# Minibinder mutations against a DUF4440 domain-containing protein

The target is a DUF4440 domain-containing protein from Cytophagales.

Target sequence: MKNVLIGFFLLLGSYASAQTDQQEINEQVWKPFTKAIMSQDVAAFVGVHSKELIRAERNDKRVLSLEEYKKRMEKGWPAWKESIQKKEIRYVFELRFLERISNGTLAYEVGYFKNESTQLNGEKEIYYGQFQVALRKENGLWKILVDADFNENNTITAKEFLAARPLE

Starting binder: SEELRKKRKAQLKAAAKKKFPPEKAEETLDFLKKLKKMDDAEQREALKNVDSSIFVFIQRQSFIFGSLDALLDLVD

Backbone model:
Amino acid sequence: MKNVLIGFFLLLGSYASAQTDQQEINEQVWKPFTKAIMSQDVAAFVGVHSKELIRAERNDKRVLSLEEYKKRMEKGWPAWKESIQKKEIRYVFELRFLERISNGTLAYEVGYFKNESTQLNGEKEIYYGQFQVALRKENGLWKILVDADFNENNTITAKEFLAARPLE
Amino acid sequence: SEELRKKRKAQLKAAAKKKFPPEKAEETLDFLKKLKKMDDAEQREALKNVDSSIFVFIQRQSFIFGSLDALLDLVD
Repeated sequence: MKNVLIGFFLLLGSYASAQTDQQEINEQVWKPFTKAIMSQDVAAFVGVHSKELIRAERNDKRVLSLEEYKKRMEKGWPAWKESIQKKEIRYVFELRFLERISNGTLAYEVGYFKNESTQLNGEKEIYYGQFQVALRKENGLWKILVDADFNENNTITAKEFLAARPLE
Repeated sequence: SEELRKKRKAQLKAAAKKKFPPEKAEETLDFLKKLKKMDDAEQREALKNVDSSIFVFIQRQSFIFGSLDALLDLVD
């Protein structure tokens, strides 16, 4: 009885330890990230990124710092927010995962994102992209360190997106 | 490069023609040209007032190209 209980707790501890990084990244990075995009909150969005961010815009062969990325959003996101509110557009943003690798302090994650805008007349615009990110734990908190997107021509289908693992 | 920019410009025009009837595609491209000439406050007001389907198209293109400024660099 005693040895069986000890083994059971060790097994549960190992299982919990194997999922700890993904749970932390979900709560510290991806949920705030998703909320910030859907509310056009630049400060909250910037906050999930490392100050040492490298953003690669693969379609344009361009690399940005966090400050350059922040300046773009500070210009564009307030206008986007006001326009969505005035036009009564429902905007939804969703992530799903293909691959998640981590070692407790570094992570590499690949997935899809979905944008959906629904106009007041019910007309929808849905478009997908793929993300590849490296994350680093900095002072106990996960941050996006490298962010590479690919979204031109939107070759990702709804079937492929739904087959990827949801953000939990 | 100039070749990449030319390719992206053609892609933007093709996307508008695929999304909209000819008249509305032309209206959309003309709107982008006007936006490029506006300051930030003028752009913000124009985007609030433009037709909802044109706004959603611009939103998608801005996402694809990285920003509104990046999109506007593709128009003359």

All structures and binding effects described here come from computation rather than experiment.

## 1. S52->D

Binder S52, in helix 4, hydrogen-bonds to target Q119. Aspartate here is disfavored by the calculation, so the starting binder remains the reference, the best design so far. D52 forms a salt bridge with target K87 but gives up the Q119 bond, and binder F63 loses some packing. The charge pair probably cannot repay those losses.

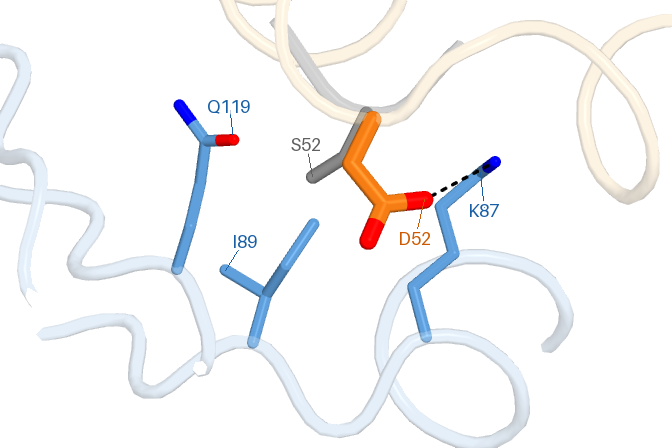
S52->D beside target K87, I89 and Q119, with the old side chain gray, the new one orange and target residues blue. Dashes in these pictures mark polar contacts in a single prediction; the description keeps to bonds found in a majority of the models.

## 2. Q11->I

Binder Q11, in helix 1, has no consistent partner on the target. The calculation disfavors isoleucine, and the mutation is dropped. I11 only grazes target N153, while binder F63 loses its contacts with target F113 and N151. A hydrophobic side chain may find too little to bury at this polar edge.

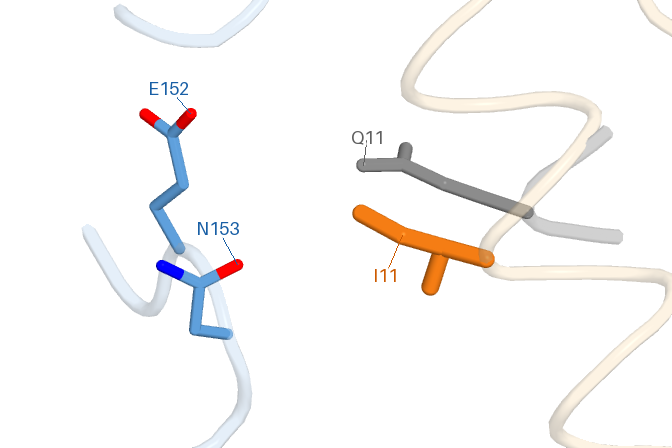
Q11->I with target E152 and N153.

## 3. F65->H + A70->H

Binder F65 in helix 4 and A70 in helix 5 just brush target D60 and R62, respectively. This design is favored by the calculation and becomes the reference. H65 makes a backbone hydrogen bond to target R62, and H70 rests against target R62 and R72. Binder K7 and R8 also gain salt bridges to target E152. Histidines plausibly suit this charged patch better than nonpolar residues, though neither mutation can be credited alone.

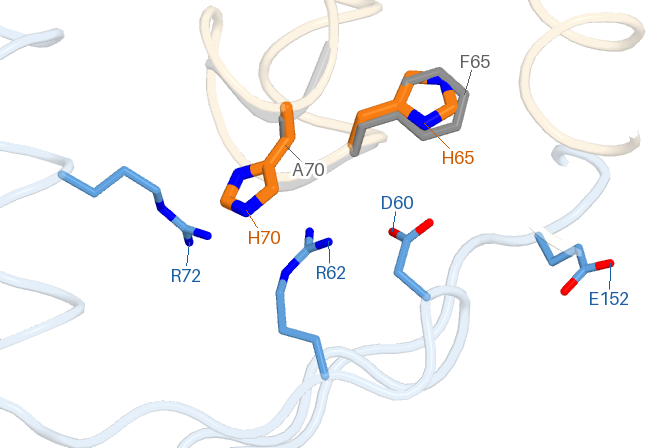
F65->H + A70->H among target D60, R62, R72 and E152.

## 4. K48->R

In helix 3, binder K48 lies against target E82 and S83 and makes backbone hydrogen bonds to S83 and K87. The calculation is indifferent to arginine, so lysine stays. R48 pairs with target E82 and keeps the K87 bond but loses the one to S83, apparently an even trade.

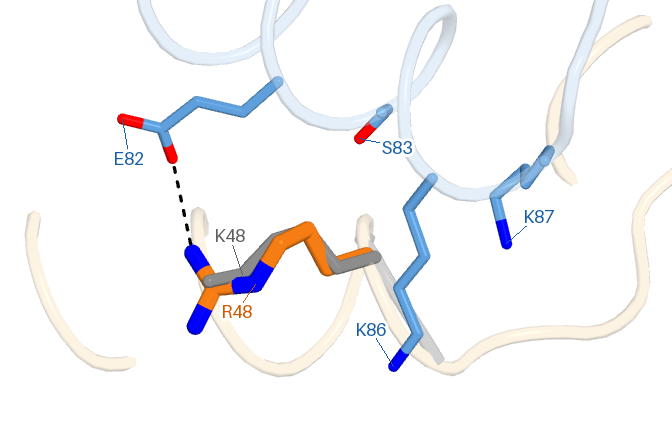
K48->R with target E82, S83, K86 and K87.

## 5. F63->M

Binder F63, in helix 4, sits against target F113, N115 and Y127. Methionine is favored by the calculation and carried forward. M63 contacts target W80 and Y91 instead, and binder H65 gains a hydrogen bond to target D60. A flexible nonpolar chain may settle among these aromatic residues more easily than a rigid ring.

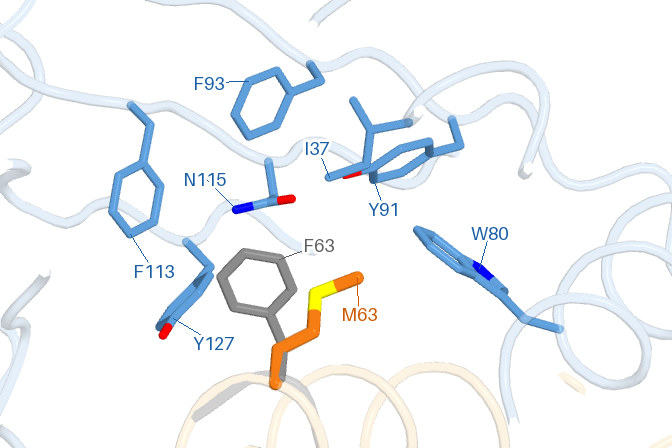
F63->M with target residues including W80, Y91, F113, N115 and Y127.

## 6. F55->E + H70->D

Binder F55, in helix 4, nestles among target W80, S83, I84, K87 and I89, while binder H70 hydrogen-bonds to target R62. The calculation strongly disfavors the pair, and the reference stands. E55 forms a salt bridge with target K87 but leaves W80, I84 and I89. D70 pairs with target R62 and R72, yet lies near the like-charged E57. Lost hydrophobic packing and repulsion may both outweigh the new salt bridges.

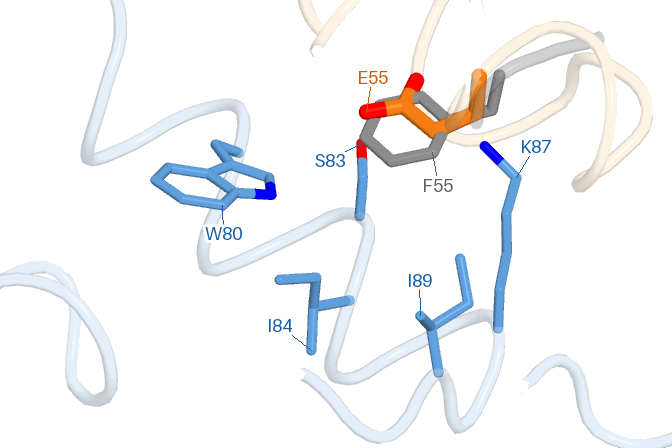
F55->E with target W80, S83, I84, K87 and I89.

## 7. L4->I + K48->R

Binder L4, in helix 1, touches target D60. Binder K48 now has a salt bridge to target E82 and also contacts K86 and K87. The design is disfavored by the calculation and set aside. I4 shifts to target K61, binder H65 loses its bond to D60, and R48 keeps its partners, with its charge close to that of target K86. Since K48->R alone is neutral on an earlier reference, L4->I is the likelier cause.

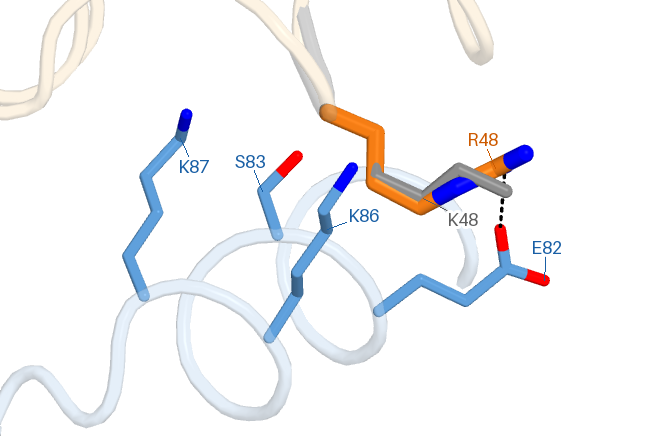
K48->R beside target E82, S83, K86 and K87.

## 8. L47->F + I64->E

Binder L47, in helix 3, makes a backbone hydrogen bond to target K87. Binder I64, in helix 4, makes one to target N59 and leans on Y127. Together the mutations are heavily disfavored by the calculation, and neither is kept. The binder cannot be placed reliably on the target, so there are no contacts to explain the result.

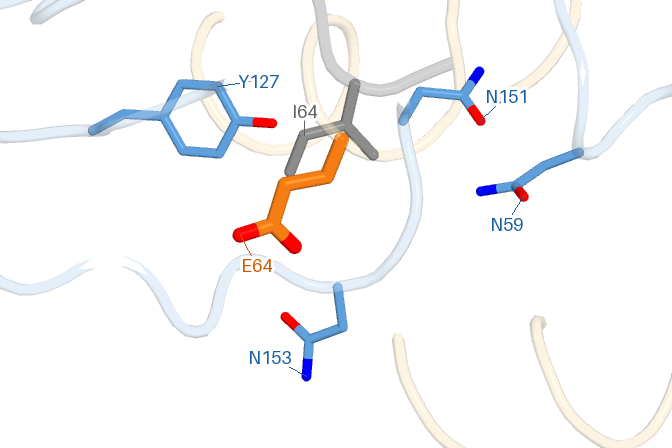
I64->E with target N59, Y127, N151 and N153.

## 9. K19->H + R44->E

Binder K19, in helix 1, forms salt bridges with target E123 and E125. Binder R44, in helix 3, pairs with target E82 and touches P78 and A79. The calculation disfavors this design by a wide margin, leaving the reference unchanged. The binder docks differently, with H19 making a backbone hydrogen bond to target K87 and E44 lacking a stable partner. Removing positive charge opposite two acidic sites, and adding negative charge at one, probably undermines the original arrangement.

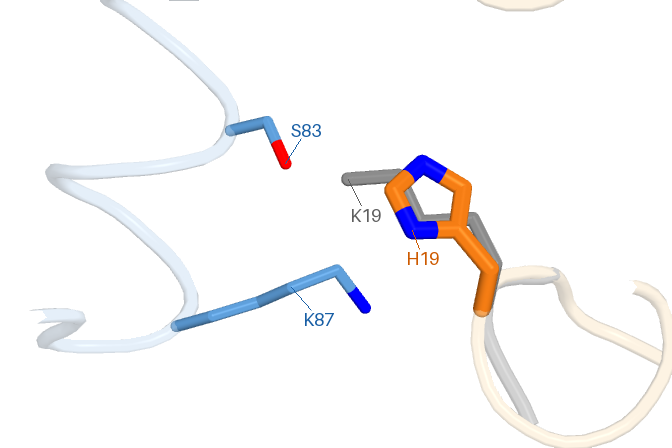
K19->H near target S83 and K87, with the old binder superimposed on the new pose.

## 10. R44->A + L47->I

Both mutations lie in binder helix 3, where R44 contacts target P78, A79 and E82, and L47 bonds to target K87. The design is neither favored nor disfavored by the calculation and is not adopted. A44 scarcely reaches target A79, while I47 preserves the backbone bond. The R44 salt bridge therefore seems dispensable, unless I47 compensates for it.

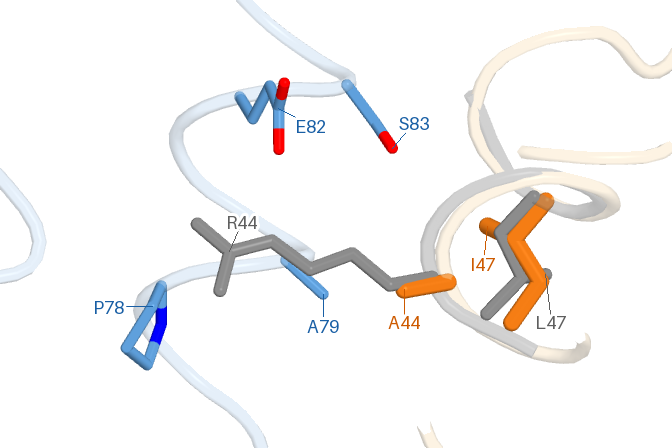
R44->A + L47->I with target P78, A79, E82 and S83.

## 11. S52->A

Binder S52 both touches target Q119 and hydrogen-bonds to it. Alanine is disfavored by the calculation, so serine remains. A52 still touches Q119 but has no hydroxyl to bond with. Aspartate loses the same bond in design 1, which suggests that the bond matters for predicted binding.

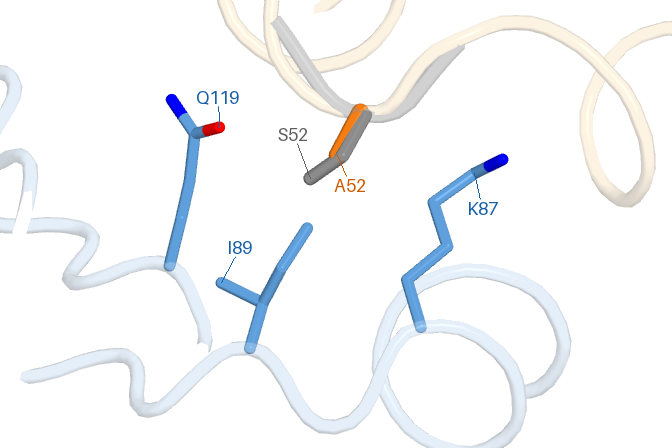
S52->A with target K87, I89 and Q119.

## 12. R8->K + S67->D

Binder R8, in helix 1, bonds to the backbone of target N59 and pairs with D60 and E152. Binder S67, in a loop, rests on target R72. The calculation shows no clear preference, and the reference holds. K8 retains target N59 and D60 but loses E152, while D67 adds a salt bridge to R72. The gain and loss may cancel.

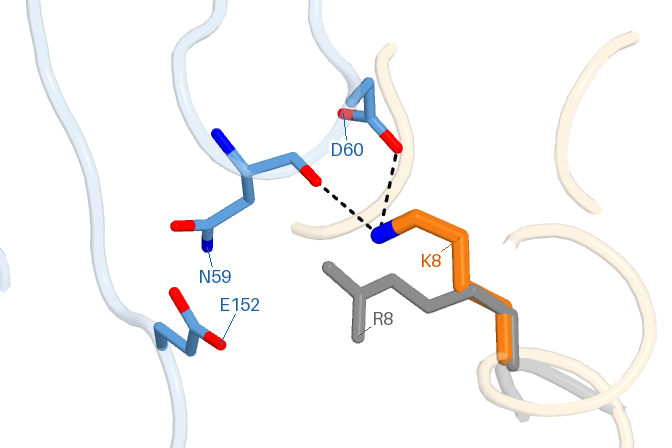
R8->K with target N59, D60 and E152.

## 13. Q59->R + I64->H

In binder helix 4, Q59 touches target W80, while I64 contacts target Y127 and makes a backbone bond to target N59. The calculation favors this design, which becomes the reference. R59 stretches across target W80, I84 and Y91. H64 keeps the backbone bond, adds another hydrogen bond to N59 and touches target E152. Binder S62 and L68 meet W80 as M63 leaves it. Arginine's long, cationic side chain may suit the aromatic patch and histidine the polar one, but their contributions cannot be separated.

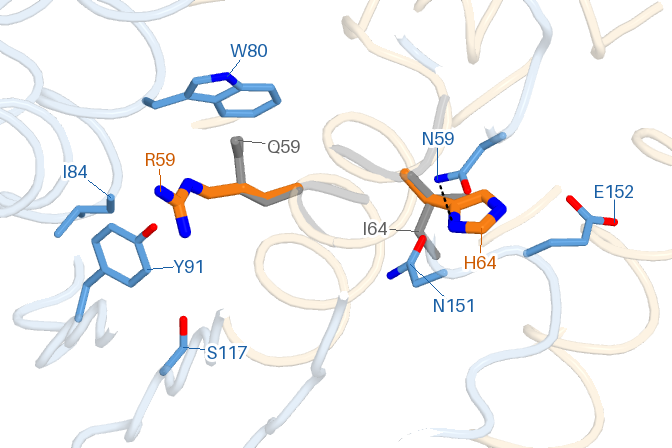
Q59->R + I64->H with target residues including N59, W80, I84, Y91 and E152.

## 14. R44->N + S62->M

Binder R44 contacts target P78, A79 and E82, and binder S62, in helix 4, touches target W80. This pair is disfavored by the calculation and discarded. N44 keeps only A79, M62 makes no lasting target contact, and binder F55 loses W80. Because shortening R44 is tolerated in design 10, disturbed packing around W80 is the more plausible cause, although S62->M is not tested alone.

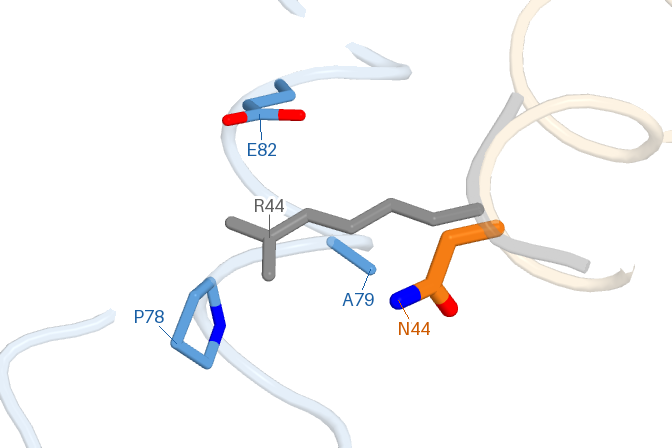
R44->N with target P78, A79 and E82.

## 15. F55->M + H64->K

Binder F55 contacts target W80, S83, I84, K87 and I89, while binder H64 engages target N59 and E152. The calculation disfavors the design, and the reference is retained. M55 loses both target isoleucines, and K64 keeps only the backbone bond to N59. Reduced hydrophobic coverage, the lost histidine contacts or both could be responsible.

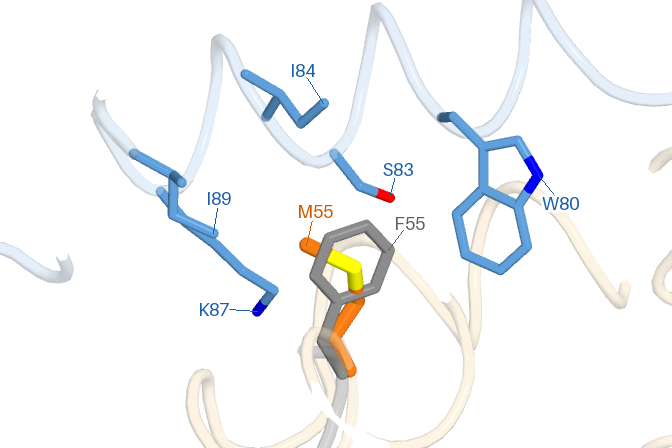
F55->M with target W80, S83, I84, K87 and I89.

## The resulting binder

Design 13 is the best overall, carrying Q59->R + F63->M + I64->H + F65->H + A70->H. The calculation strongly favors it over the starting binder, and its interface is predicted with confidence.

Final binder: SEELRKKRKAQLKAAAKKKFPPEKAEETLDFLKKLKKMDDAEQREALKNVDSSIFVFIRRQSMHHGSLDHLLDLVD

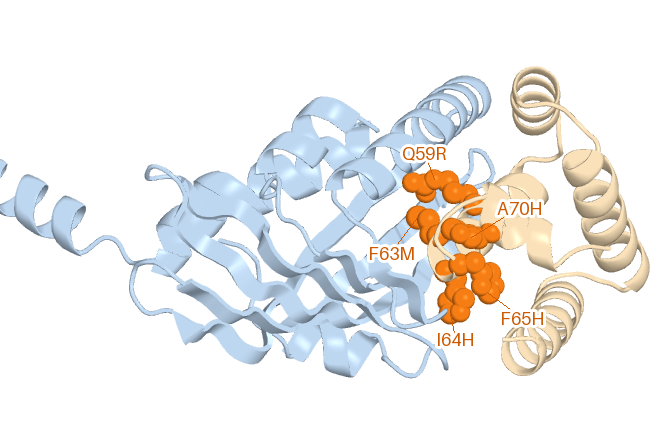
The final complex, with the target pale blue, the binder pale orange and side chains that differ from the start as orange spheres.

## What this target wants from a binder

The predictions favor an interface built on binder helix 4, covering the hydrophobic patch at target W80, I84, I89 and Y91. The preferred binder has aromatic F55, long cationic R59 and small S62 there. Flexible methionine is favored over phenylalanine at binder position 63, although its partner in the final model is target N115.

Around that patch, the predictions favor hydrogen-bonding side chains: binder S52 for target Q119, H64 for target N59, and H65 and H70 for target D60 and R62. The evidence is most direct for S52, since each histidine arrives as part of a pair. Basic K7, R8 and K19 in binder helix 1 complement target D60, E123, E125 and E152. Helix 3 holds target K87 through backbone bonds and tolerates K48->R and R44->A + L47->I.

The predictions argue against removing the binder's S52 hydroxyl or placing isoleucine at position 11. They also disfavor combinations that replace F55, enlarge S62, or include L4->I, L47->F + I64->E or K19->H + R44->E. Added salt bridges do not improve predicted binding in the designs that sacrifice the F55 packing or the S52 hydrogen bond.